# Shaping a minibinder against GliT

We start with an 86-residue minibinder set against GliT from Sordariomycetes, possibly a single domain of that protein.

Target: MLHDVLIIGAGPAGLATATALSRQLYTSVLFDSGLYRNARATTMHNVLGFDHVPPAAFRAKAREDIKARYAESVIFADVEVLKTSKVKEGLFSAEDAEGKTWLGRRLVLATGVTDIMM

Starting binder: SKKYEKILKKIKKKLKPYGGDLYFIHIDPDMQPFAGGKPQLVVARFVDLDKSEEDAKKEKKLAKKAVKQAKKLAKKYGLKLIVANQ

The binder's first strand lies against the target helix bearing Ala20, Arg23 and Gln24. Its loop from Phe46 to Asp50 meets the target's strands around Lys86 and Leu107, while its third strand reaches target Ile116 and Met117. Every structure and binding effect here is computed, and none is measured. We compare each mutant with the incumbent, the best design so far.

## Mutant 1

The I25V, H26D, K75T form is predicted to perform better against the target than the starting design. Binder Asp26 keeps the histidine's contacts with target Ala20 and Gln24 and adds a salt bridge to Arg23. That charge pairing plausibly helps, since the other swapped positions make no steady contact. All three swaps carry forward.

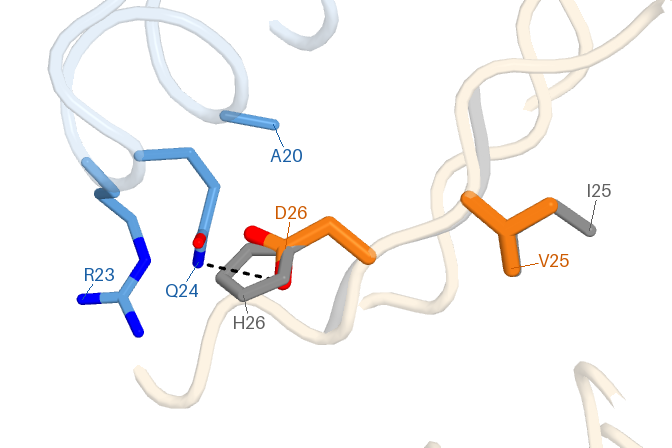
H26D and I25V near target Ala20, Arg23 and Gln24, with old side chains gray, new ones orange and target residues blue. Throughout, dashed lines are the polar contacts of just the one model drawn; the text goes by what most predictions agree on, which may be fewer bonds.

## Mutant 2

Given D28K and L81F, predicted binding drops. Binder Lys28 packs against target Ala16, Thr19 and Ala20, but gives up the aspartate's salt bridge to Arg23 and brings positive charge near that arginine, a possible cost. Binder Phe81 keeps the leucine's contacts with target Met117.

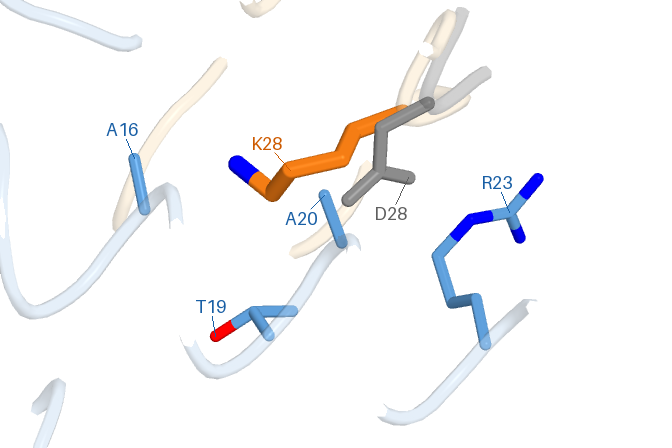
D28K beside target Ala16, Thr19, Ala20 and Arg23.

## Mutant 3

For F46V and V47T, the computed change in binding is a decrease. Binder Phe46 spans target Arg106 and Val108, whereas valine reaches only Arg106. Binder Thr47 preserves the backbone hydrogen bond to target Leu107, so the missing ring is the likelier culprit.

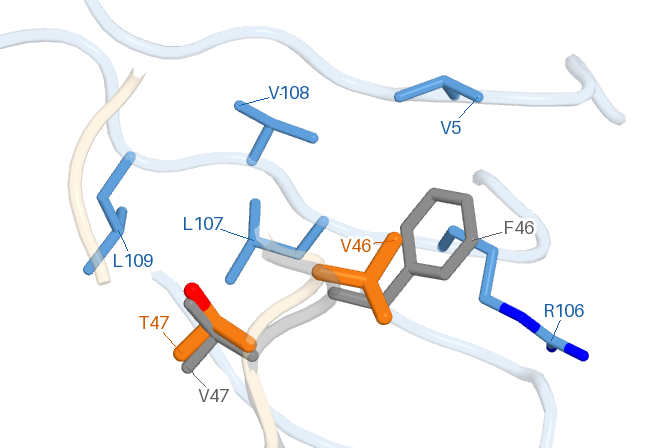
V47T and F46V beside target Val5 and Arg106 through Leu109.

## Mutant 4

P33K, D48K, L79I and L81F likely make a looser binder than the incumbent, the prediction says. None of the new side chains holds a steady contact. Binder position 33 leaves target Ala62, position 48 forfeits its salt bridge to target Lys86, and position 81 loses its packing and backbone bond with target Met117.

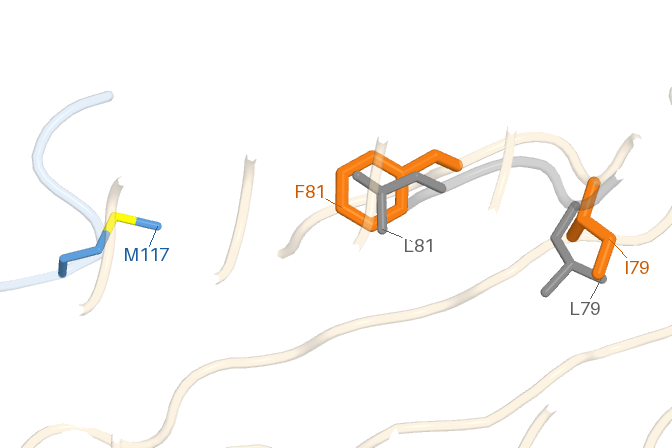
L81F and L79I near target Met117.

## Mutant 5

The D28E, Q32A, F46I, A84L form performs far worse than the incumbent in prediction. It has no reliable placement on the target, so we cannot read its contacts. In the incumbent, binder Ala84 lies just off target Ala13 and Ala110, where leucine might be crowded.

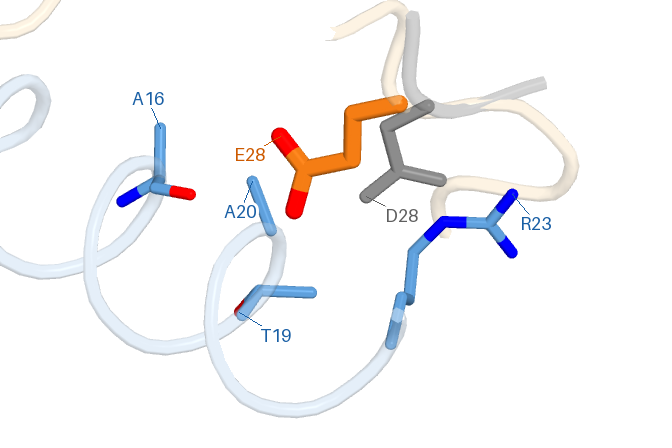
D28E laid onto the earlier design's pose, near target Ala16, Thr19, Ala20 and Arg23.

## Mutant 6

With P29G, D48S, L49I and A74V, expected binding drops steeply. The binding arrangement is too uncertain to interpret. Serine cannot replace binder Asp48's salt bridge to target Lys86, and isoleucine may fit poorly where binder Leu49 nestles against target Phe92 and Leu107.

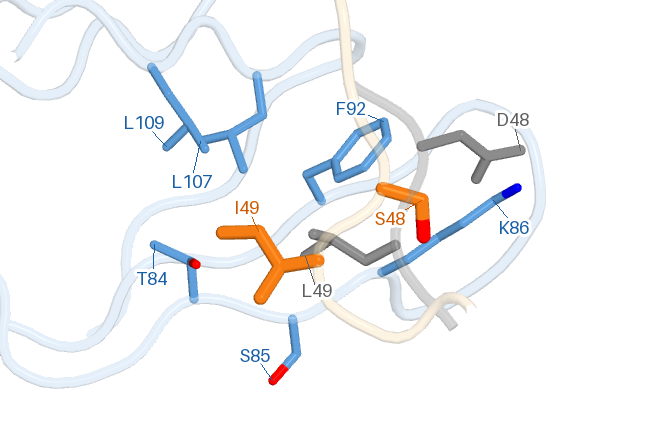
L49I and D48S near target Thr84, Ser85, Lys86, Phe92 and Leu107.

## Mutant 7

The predicted effect of M31Y and K80V is an increase in binding. Binder Met31 has no steady partner, but tyrosine packs against target Thr19, Asp65 and Arg69 and hydrogen-bonds to Asp65. Binder Val80 settles against target Met118, a nonpolar match that lysine only grazes. Both swaps join the incumbent.

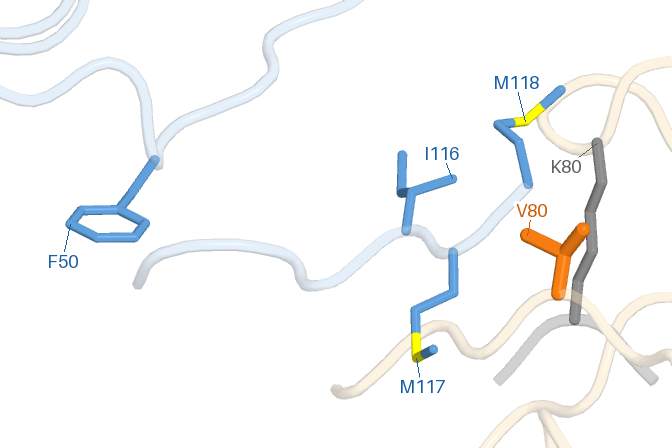
K80V near target Phe50, Ile116, Met117 and Met118.

## Mutant 8

P29T and Y31P likely leave the modelled binder neither tighter nor looser. Binder Pro31 gives up the tyrosine's packing and hydrogen bond, while Thr29, like the proline before it, just brushes target Arg23. A new salt bridge from binder Asp30 to that arginine may compensate. The incumbent stays.

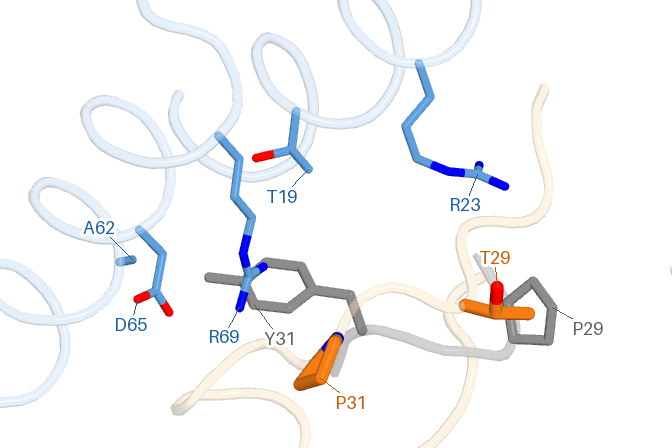
Y31P and P29T near target Thr19, Arg23, Asp65 and Arg69.

## Mutant 9

The G36N, L49F, K71P, A84V form is predicted to perform far worse than the incumbent. Binder Phe49 and Val84 actually touch more of the target, so contacts explain little. Binder Pro71 loses the lysine's contact with target Asp115 and may disrupt its own helix, since proline lacks a backbone amide hydrogen.

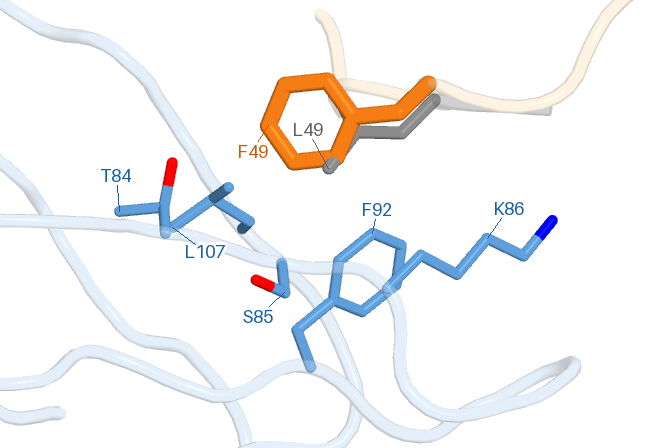
L49F among target Thr84, Ser85, Lys86, Phe92 and Leu107.

## Mutant 10

Given D28Y, F46I and L79P, computed binding falls sharply. No trustworthy pose emerges. The swaps remove binder Asp28's charge beside target Arg23 and binder Phe46's ring over target Val5, Arg106 and Val108, but we cannot apportion blame.

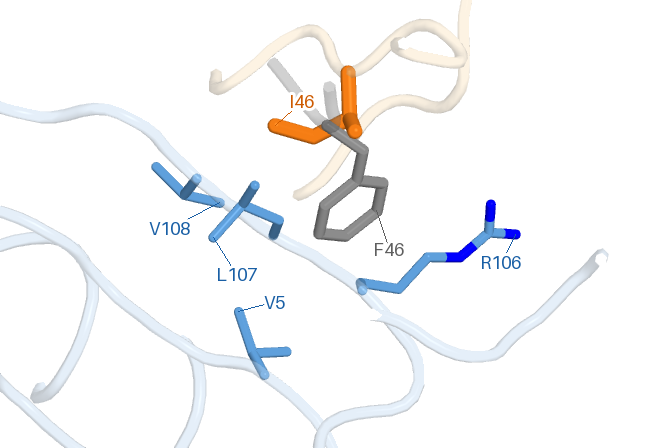
F46I laid onto the earlier design's pose, near target Val5, Arg106, Leu107 and Val108.

## Mutant 11

For D26H, V47P, T75K and V80K, the predicted change is a large decrease in binding. Binder His26 loses the salt bridge to target Arg23, and binder Lys80 no longer rests on target Met118. Binder Pro47 still packs, but cannot donate a backbone hydrogen bond, and the link to target Leu107 disappears. These losses probably add up.

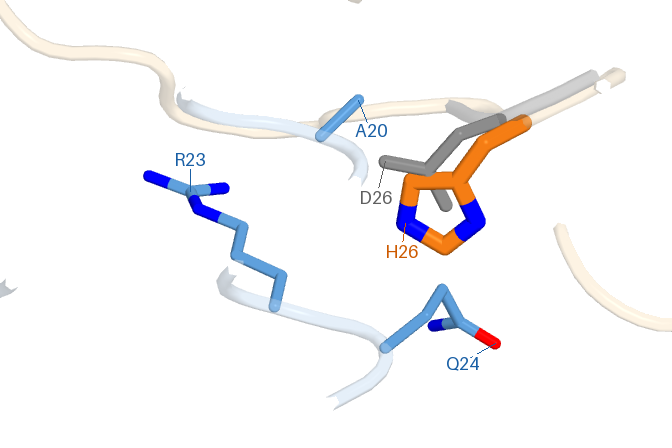
D26H beside target Ala20, Arg23 and Gln24.

## Mutant 12

A35S and E59D likely make the binder neither tighter nor looser, by prediction. Binder Ala35 only skims target Met118, and serine has no steady contact. Binder position 59 stays clear of the target with either acid. Neither swap is kept.

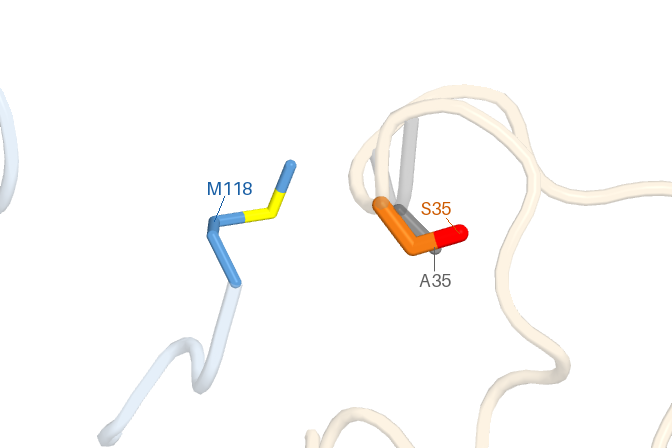
A35S near target Met118.

## Mutant 13

The Y31P, T75K form is computed to perform on a par with the incumbent, which stays. Neither new residue holds a steady contact. Losing binder Tyr31's bond to target Asp65 again costs little, suggesting that Val80 may explain more of mutant 7's gain, though no mutant tests it alone.

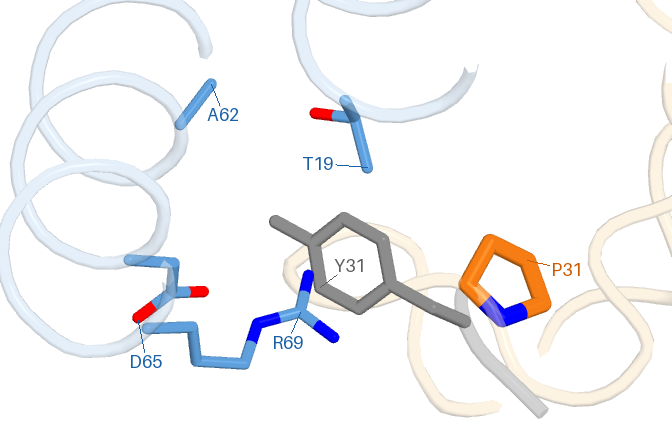
Y31P near target Thr19, Ala62, Asp65 and Arg69.

## Mutant 14

With F24M, P33E, Q40F and R45V, predicted binding rises. Binder Met24 keeps the phenylalanine's contacts with target Ala20, Leu21 and Gln24, trading target Tyr26 for Thr17. Binder Phe40 packs against target Phe58, which the glutamine does not, while binder Glu33 and Val45 touch only lightly. Better nonpolar fit may explain the gain, which comes even as binder Asp28 loses its salt bridge to target Arg23. All four swaps carry forward.

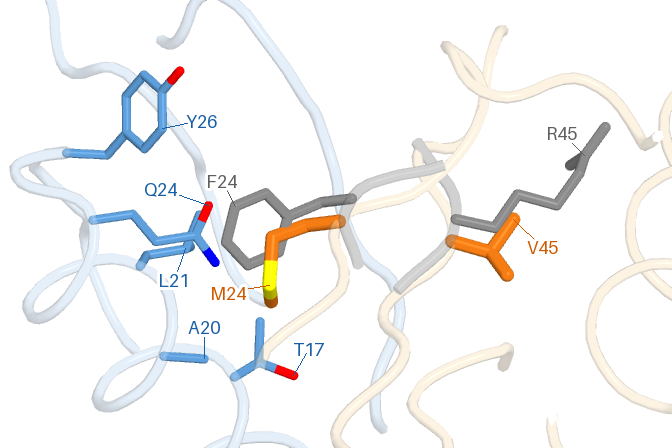
F24M and R45V, shown with target Thr17, Ala20, Leu21, Gln24 and Tyr26.

## Mutant 15

The modelled effect of M24L, D28N and L81F is a decrease in binding. Binder Leu24 misses target Thr17 and Gln24, which methionine reaches, and binder Phe81 loses the packing and backbone bond with target Met117. Either could matter. Binder position 28 is marginal before and after.

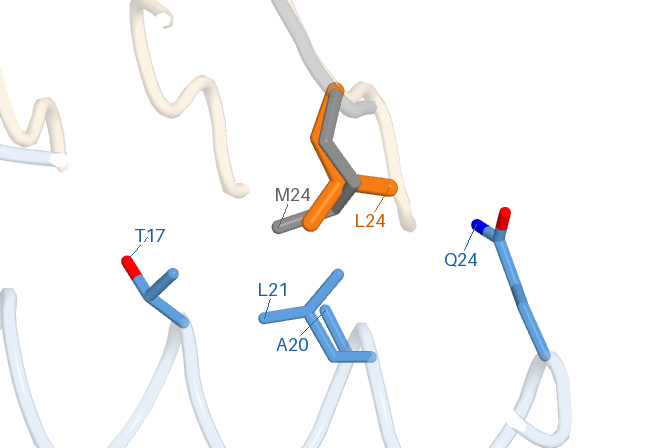
M24L beside target Thr17, Ala20, Leu21 and Gln24.

## Mutant 16

M24V, D26Y, P29D and L49W likely make a far looser binder, according to the prediction. Binder Val24 reaches only target Leu21, binder Tyr26 cannot form the salt bridge to target Arg23, and binder Asp29 finds no partner. Binder Trp49 keeps the leucine's neighbors but loses the backbone bond to target Lys86, perhaps because its bulk shifts the loop.

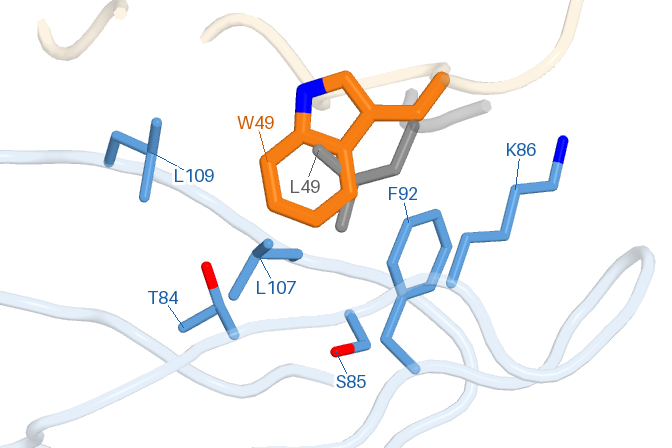
L49W among target Thr84, Ser85, Lys86, Phe92, Leu107 and Leu109.

## What this target wants

The overall best is mutant 14, predicted to bind far better than the start. It carries F24M, I25V, H26D, M31Y, P33E, Q40F, R45V, K75T and K80V.

Final binder: SKKYEKILKKIKKKLKPYGGDLYMVDIDPDYQEFAGGKPFLVVAVFVDLDKSEEDAKKEKKLAKKAVKQAKKLATKYGLVLIVANQ

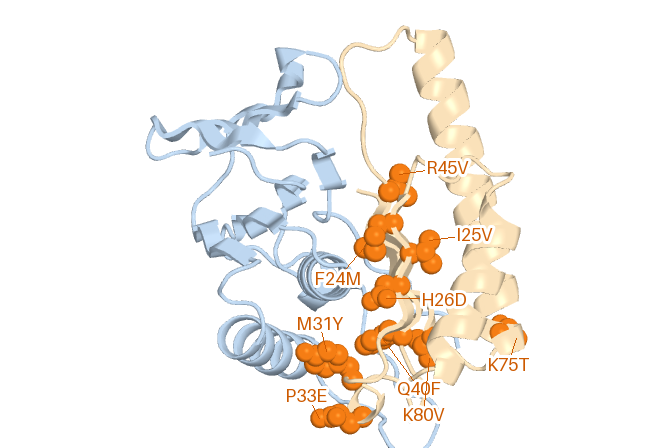
The final complex, with the target pale blue, the binder pale orange and side chains that differ from the start as orange spheres.

Along the target's helices, the predictions favor a long, flexible nonpolar side chain at binder position 24, aspartate at 26 facing target Arg23, and an aromatic ring at 40 against target Phe58. Binder position 31 is more forgiving.

Along the target's strands, they favor binder Phe46 over target Val108, a backbone at binder 47 free to bond with target Leu107, an acid at binder 48 for target Lys86, and leucine at binder 49. Binder Val80 and Leu81 supply nonpolar partners for target Met118 and Met117.

The predictions disfavor mutants with smaller, branched residues at binder 24 or 46, proline at 47 or 71, replacements for Asp28 or Leu49, phenylalanine at 81, or anything larger than alanine at 84. Because swaps always come in groups, each of these preferences is an inference.